Student: How does a binder grip a site that mixes nonpolar side chains, exposed backbone and many acidic groups? The target is the mycobacterial ESX-1 secretion-associated protein EspH.

Target sequence: MDHGTSLDGVDDFTNVEVDEDEDDGFGAVDADAATADEDQGPMVQAINPPGTVAVTAYLGGSVAQVDLDPKVTALTESQLAEEIRFVAGVAAKKASAVVHVGVVNMFVEQGMNLRDARDFVETNMPFATPEQAHEADLALIARHSERQD

Starting minibinder, 93 residues: GPLARIRVFPFYKKPSEDDDKVFQLIVVDYYNPDDDEERIAVVARDLKSKKYYEGDYDNDKYRFYDDDGNLILIITKDELEKAKKKFDESEVV

Co-folded model of the target and the binder:
């Protein structure tokens, strides 16, 4: 009966913790642990041409933040989801390209010829090239062009 | 109330023996002020392939397809609402 008052400031504030074994829909705690390094450090951003959707991603590609202009509320569910997916994909490719360049530079610093380092990373590692990131930016711009060819 | 609520959170689903169904979800609940209709846009990032997919809502389910038309993920409306509630509870401390 005396527990009708809030227990603010006490250690047992989170009584839900007694059921810690149930991880329904958030079992990605392991994904959070696996991406702990991704949740820090440099970030990249992509913004659609109208400026209504911006996605900020960590270098590992996971989304850190999404910013929406209120004008997006006029979009259908499919339109908004597709726009966010596209912008997030561009942000992730830009992040991957930053990693690509960093890894190439690491090999060059170890004595590898630049052309050989680029070919090796591009062939053997799962990073987007700077050219692929640029193509993604162009594709995003093309989505919003009224001039179709 | 606010016109849009954005949630970004990890999502785990074990539909069968495959333990690799881990995603990051971007869920936007919003209202179109012109028709006062509640709407939900859903995007999933597969944490293994690092690809993004948009949710296609039909028959109380969100289906996510790759560019080849292969089904990647199904989330029922009930599962999504439970995940949103769990995320909201983790923020209220």
């Amino acid at each position: 009966m005396d527990h009708g008052t809030s227990l603010d400031g006490v250690d047992d504030f989170t009584n839900v913790e007694v059921d810690e074994d149930e991880d329904d829909g958030f079992g990605a705690v392991d994904a959070d642990a696996a991406t702990a390094d991704e949740d820090q450090g440099p970030m990249v951003q992509a913004i659609n041409p109208p400026g209504t959707v911006a996605v900020t991603a960590y270098l590992g590609g996971s989304v850190a933040q999404v910013d929406l202009d209120p004008k997006v509320t006029a979009l259908t569910e499919s339109q908004l989801a597709e726009e966010i997916r596209f912008v997030a994909g561009v942000a992730a490719k830009k992040a991957s390209a930053v990693v690509h360049v960093g890894v190439v530079n690491m090999f060059v610093e170890q004595g590898m010829n630049l052309r050989d380092a680029r070919d090796f990373v591009e062939t053997n590692m799962p990073f987007a090239t700077p050219e692929q990131a640029h193509e993604a930016d162009l594709a995003l711009i093309a989505r919003h062009s009224e001039r179709q060819d | 109330g606010p016109l849009a609520r954005i949630r970004v959170f990890p999502f785990y689903k074990k539909p069968s023996e495959d333990d690799d169904k881990v995603f990051q979800l971007i869920v936007v609940d919003y209202y179109n002020p012109d028709d006062d209709e509640e709407r939900i846009a859903v995007v999933a990032r597969d944490l293994k392939s690092k690809k993004y997919y948009e949710g296609d809502y039909d028959n109380d389910k969100y289906r996510f397809y790759d560019d080849d038309g292969n089904l990647i993920l199904i989330i029922t409306k009930d599962e999504l609402e439970k995940a949103k509630k769990k995320f909201d509870e983790s923020e209220v401390v």

Tutor: It has to cover the nonpolar surface while giving partners to polar groups that lose their water. The starting design lays a β-sheet across the target's strands, loops and helices. All structures and outcomes here are computed, so statements about binding describe the quality of a predicted interface, untested by experiment.

Student: What happens with tyrosine in place of Asn32, in the binder's second strand?

Tutor: It is expected to hurt badly. Asn32 only grazes the target's Thr73 and Ala74, and with tyrosine the binder has no reliable placement. The ring may be too bulky there, though such faint contacts explain little.

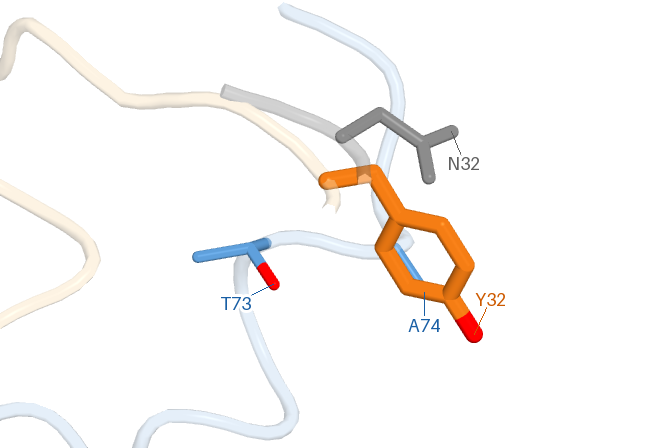
Tyrosine (orange) in place of Asn32 (gray), overlaid on the earlier pose, with target Thr73 and Ala74 (blue). In every panel, a dashed line is a polar contact in that particular model; some don't hold up in repeat predictions, and the text doesn't count them.

Student: And leucine in place of Val28, with tryptophan in place of Val93?

Tutor: The calculation strongly disfavors the pair. Val28, in the second strand, rests against target Leu68, while the terminal Val93 has no lasting contact. No convincing complex emerges. Leucine might crowd a snug fit, but either mutation could be responsible.

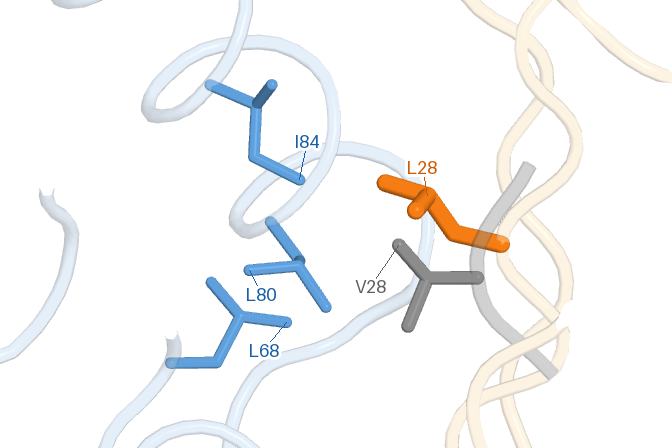
Leucine in place of Val28, overlaid on the earlier pose, with target Leu68, Leu80 and Ile84.

Student: What about alanine in place of Lys86, in the binder's helix?

Tutor: That is predicted to be harmless, with no real gain. Alanine gives up a salt bridge to target Asp23 and packing against target Phe26, so these seem dispensable. The starting design remains the best so far.

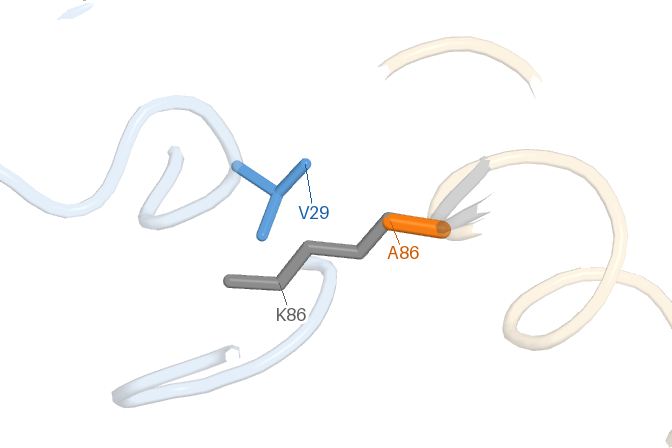
Alanine in place of Lys86, with the old binder overlaid on the new pose and target Val29 shown.

Student: Suppose we put methionine in place of Val28 and tryptophan in place of Lys86.

Tutor: Together they are predicted to diminish binding sharply. Their predecessors touch target Leu68, Asp23 and Phe26, whereas this variant cannot be placed with confidence. Both variants that enlarge Val28 fare poorly, suggesting limited room, but neither isolates that change.

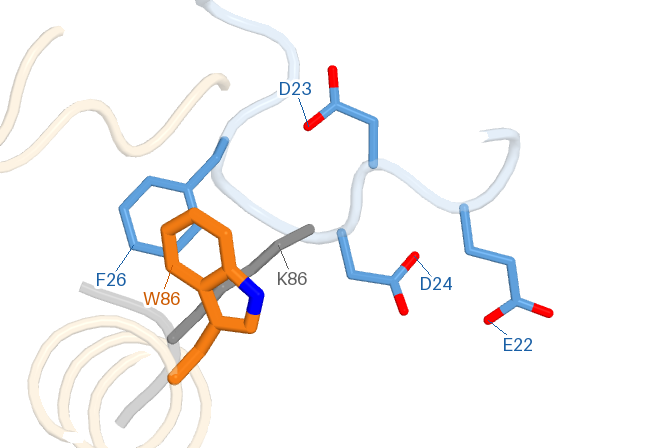
Tryptophan in place of Lys86, overlaid on the earlier pose, with target Glu22, Asp23, Asp24 and Phe26.

Student: How about threonine in place of Tyr12 and isoleucine in place of Tyr30?

Tutor: This variant is predicted to be very harmful, and its pose is uncertain. Tyr12, in the first strand, merely brushes target residues Gly25 to Gly27. Tyr30, in the second, lies against target Thr73 and Leu80 and hydrogen-bonds to the backbone of Leu75, Thr76 and Glu77. It has more to lose, although this pair cannot assign blame.

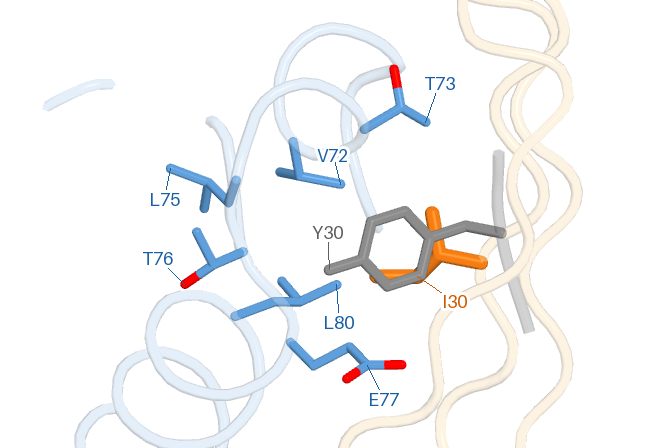
Isoleucine in place of Tyr30, overlaid on the earlier pose, with target Thr73, Leu75, Thr76, Glu77 and Leu80.

Student: And isoleucine in place of Tyr30 alone?

Tutor: It too is expected to hurt greatly. Isoleucine still touches target Thr73 and Leu80, but the backbone hydrogen bonds vanish and the binder shifts. Nonpolar contact apparently cannot replace a ring that carries a hydroxyl to that loop.

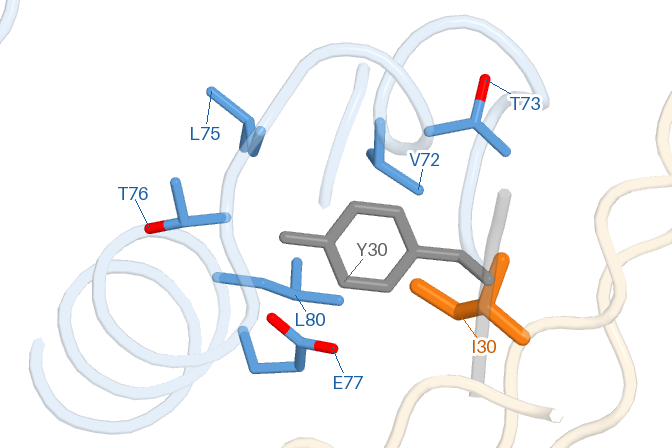
Isoleucine in place of Tyr30, with target Val72, Thr73, Leu75, Thr76, Glu77 and Leu80.

Student: What does serine in place of Tyr30 do?

Tutor: Serine is heavily disfavored by the calculation, with no dependable pose. It has a hydroxyl, but is probably too short to reach the target backbone or cover target Leu80 as tyrosine does.

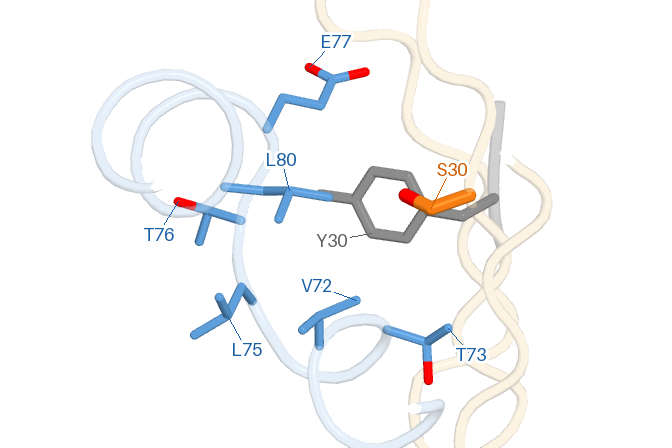
Serine in place of Tyr30, overlaid on the earlier pose, with target Thr73, Leu75, Thr76, Glu77 and Leu80.

Student: Take methionine in place of Ile26, plus glycine in place of Ala41.

Tutor: They are predicted to diminish binding greatly. Ile26, in the second strand, meets target Val63, Val66 and Ile84, and Ala41, in the third, meets target Leu80 and Ala81. The variant finds no clear seat on this nonpolar patch. Methionine is more flexible, and glycine removes a methyl group and tends to destabilize strands, so either could contribute.

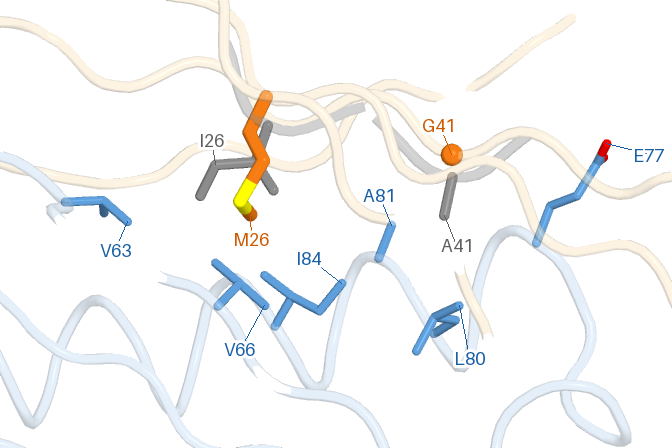
Methionine in place of Ile26 and glycine in place of Ala41, overlaid on the earlier pose, with target Val63, Val66, Leu80, Ala81 and Ile84.

Student: What of phenylalanine in place of Val42, in the third strand?

Tutor: It is expected to hurt severely. Val42 scarcely reaches target Ala81, yet the variant has no trustworthy pose. The contacts do not explain this; perhaps the ring disturbs the binder's own fold.

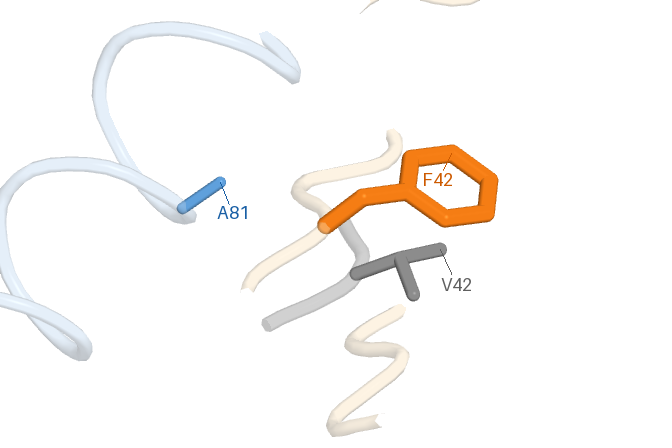
Phenylalanine in place of Val42, overlaid on the earlier pose, with target Ala81.

Student: And isoleucine in place of Val8, with glutamate in place of Lys48?

Tutor: This pair is predicted to boost binding, and both mutations carry forward in the best design so far. The pose shifts, and first-strand position 8 trades target Val63 for Gln65. Loop position 48 has no steady contact before or after. The larger side chain may reseat the sheet, or the charge reversal may act indirectly; neither can take sole credit.

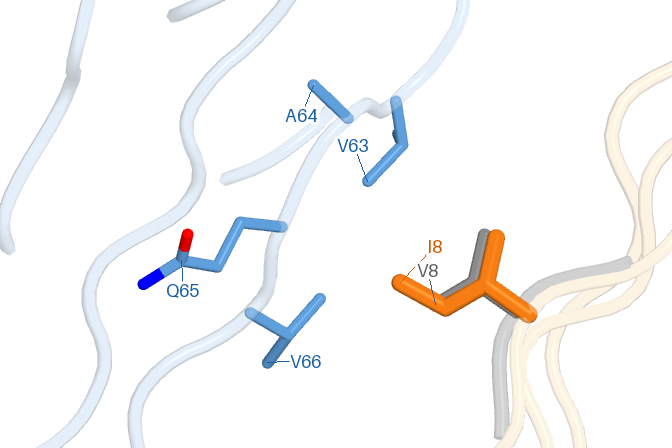
Isoleucine in place of Val8, with the old binder overlaid on the new pose and target Val63 to Val66 shown.

Student: On that design, what about proline in place of Ile6 and isoleucine in place of Arg39?

Tutor: The calculation strongly disfavors them and yields no convincing complex. Ile6, in the first strand, covers target Val66 and Leu68. Arg39, in the third, hydrogen-bonds to the backbone of target Leu75 and leans on Glu77. Proline can break a strand, and isoleucine's side chain cannot donate that bond, so both are plausible causes.

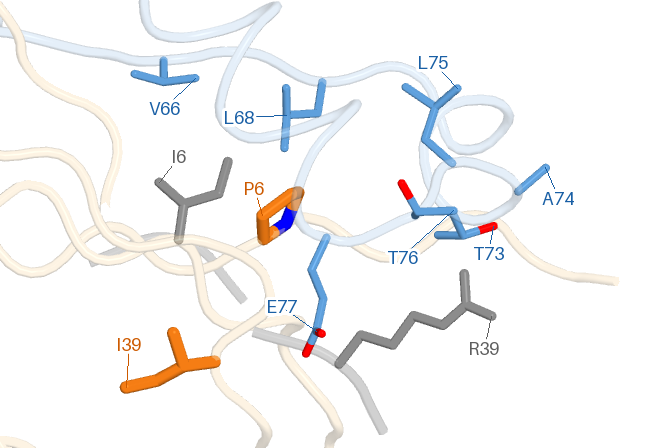
Proline in place of Ile6 and isoleucine in place of Arg39, overlaid on the earlier pose, with target Val66, Leu68, Leu75 and Glu77.

Student: How does leucine in place of Lys14, in a binder loop, fare?

Tutor: It is predicted to be very harmful, leaving the placement unresolved. Lys14 only skims target Asp24. Losing a positive charge near an acidic stretch may matter, but the direct contact is too slight to explain the result.

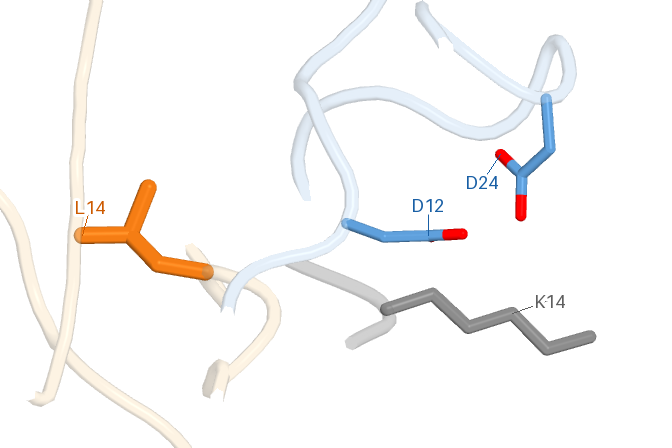
Leucine in place of Lys14, overlaid on the earlier pose, with target Asp12 and Asp24.

Student: Consider phenylalanine in place of Leu71 and lysine in place of Glu79.

Tutor: These are expected to hurt, though less drastically. Loop position 71, previously without a steady partner, now touches target Glu22. Helix position 79 goes from grazing that glutamate to resting on target Phe26, and the binder shifts. Added contacts need not improve a prediction, and these do not reveal the cause of the loss.

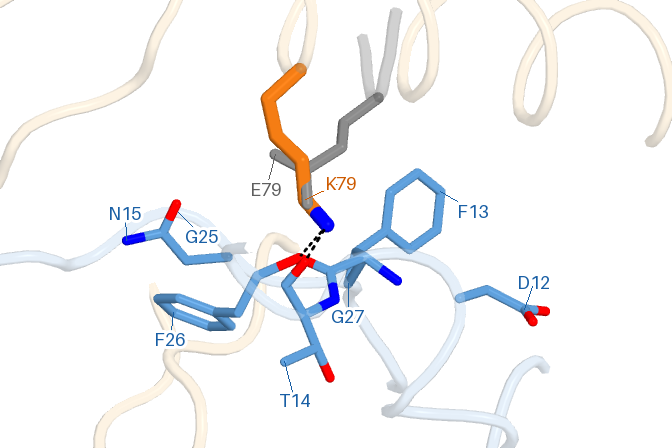
Lysine in place of Glu79, with target Asp12 to Asn15 and Gly25 to Gly27.

Student: What about tyrosine in place of Leu47, in a binder loop?

Tutor: It is expected to help, and it joins the best design so far. Leucine has no lasting contact, whereas tyrosine lies against target Thr35, Glu38 and Ser62 and hydrogen-bonds to Asp39. As the pose adjusts, binder Arg45 and Lys50 gain salt bridges to target Glu38, and binder Lys86 regains its bridge to target Asp23. A ring with a polar tip seems to suit this acidic edge, and may draw the neighboring positive charges into range.

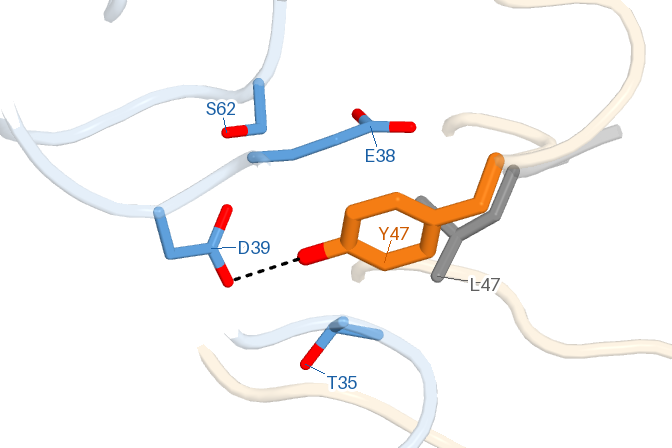
Tyrosine in place of Leu47, with target Thr35, Glu38, Asp39 and Ser62.

Student: And phenylalanine in place of Tyr52, in the fourth strand?

Tutor: The mutation is predicted to be harmless but no improvement, so tyrosine stays. The ring still covers target Val63, Ala88 and Gly89, while losing the hydrogen bond to Gly61's backbone and the contact with Arg85. A shift also parts binder Leu3 from target Thr73, and binder Lys86 from target Asp23. Here the ring appears to matter more than the hydroxyl.

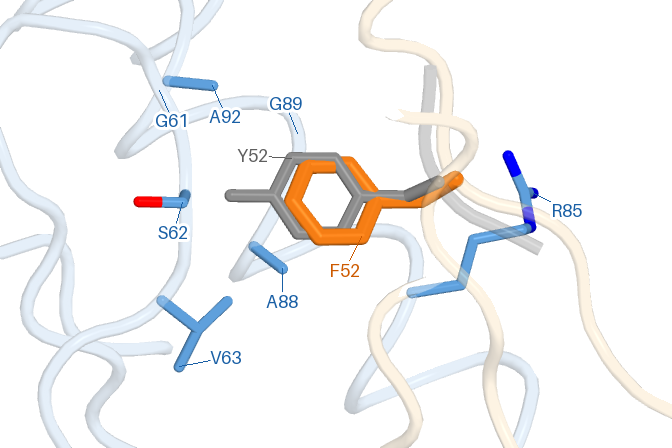
Phenylalanine in place of Tyr52, with target Gly61, Val63, Arg85, Ala88 and Gly89.

Student: What happens with tyrosine in place of Arg39?

Tutor: It is predicted to diminish binding steeply, and no reliable pose remains. Arginine's flexible, positive side chain probably suits the backbone of target Leu75 and the acidic Glu77 better than a rigid, neutral ring does. The earlier variant with isoleucine here fits that reading.

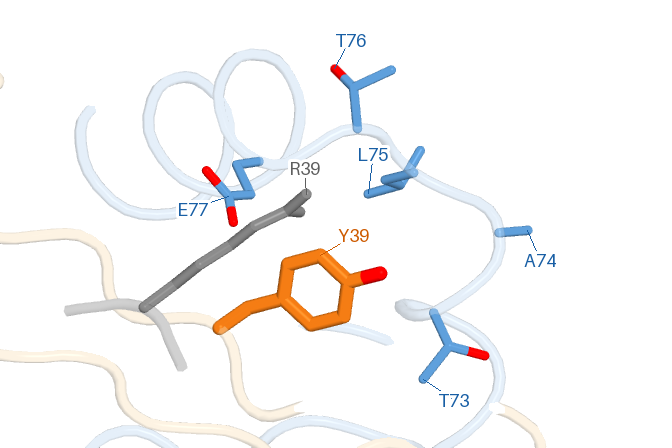
Tyrosine in place of Arg39, overlaid on the earlier pose, with target Thr73 to Glu77.

Student: Which design comes out best overall?

Tutor: The one with isoleucine in place of Val8, tyrosine in place of Leu47 and glutamate in place of Lys48. The calculation strongly favors it over the start, and its interface is confidently predicted.

Final sequence: GPLARIRIFPFYKKPSEDDDKVFQLIVVDYYNPDDDEERIAVVARDYESKKYYEGDYDNDKYRFYDDDGNLILIITKDELEKAKKKFDESEVV

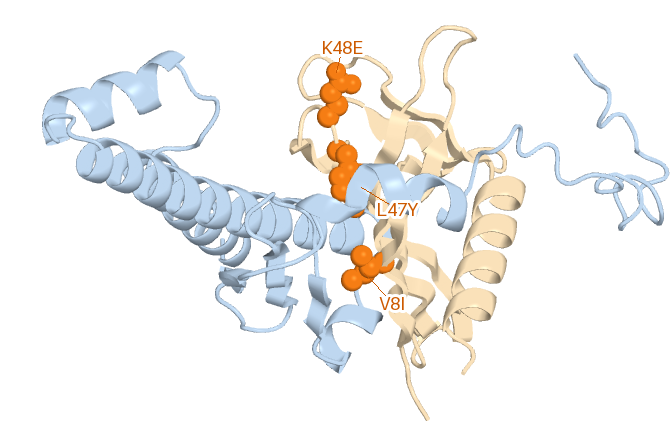
The final complex, with the target pale blue, the binder pale orange, and binder Ile8, Tyr47 and Glu48 as orange spheres.

Student: So what does this target want from a binder?

Tutor: The predictions favor a sheet with compact nonpolar side chains, Ile6, Ile26, Val28, Ala41 and Val43, over the target's Val63, Val66, Leu68, Leu80, Ala81 and Ile84. Beside that patch, they favor long hydrogen-bond donors, binder Tyr30 and Arg39, reaching the backbone around target Leu75. At the target's acidic Glu38 and Asp39, they favor binder Tyr47, accompanied by the positive Arg45 and Lys50. Binder Ile8 and Glu48 are favored as a pair, position 52 accepts either tyrosine or phenylalanine, and Lys86's salt bridge appears optional.

The predictions argue against shortening binder Tyr30, removing the charge of Arg39 or Lys14, or putting aromatic rings at positions 32 and 42. Less certainly, because those mutations come in pairs, they also disfavor enlarging Val28 and placing proline or glycine in the contacting strands.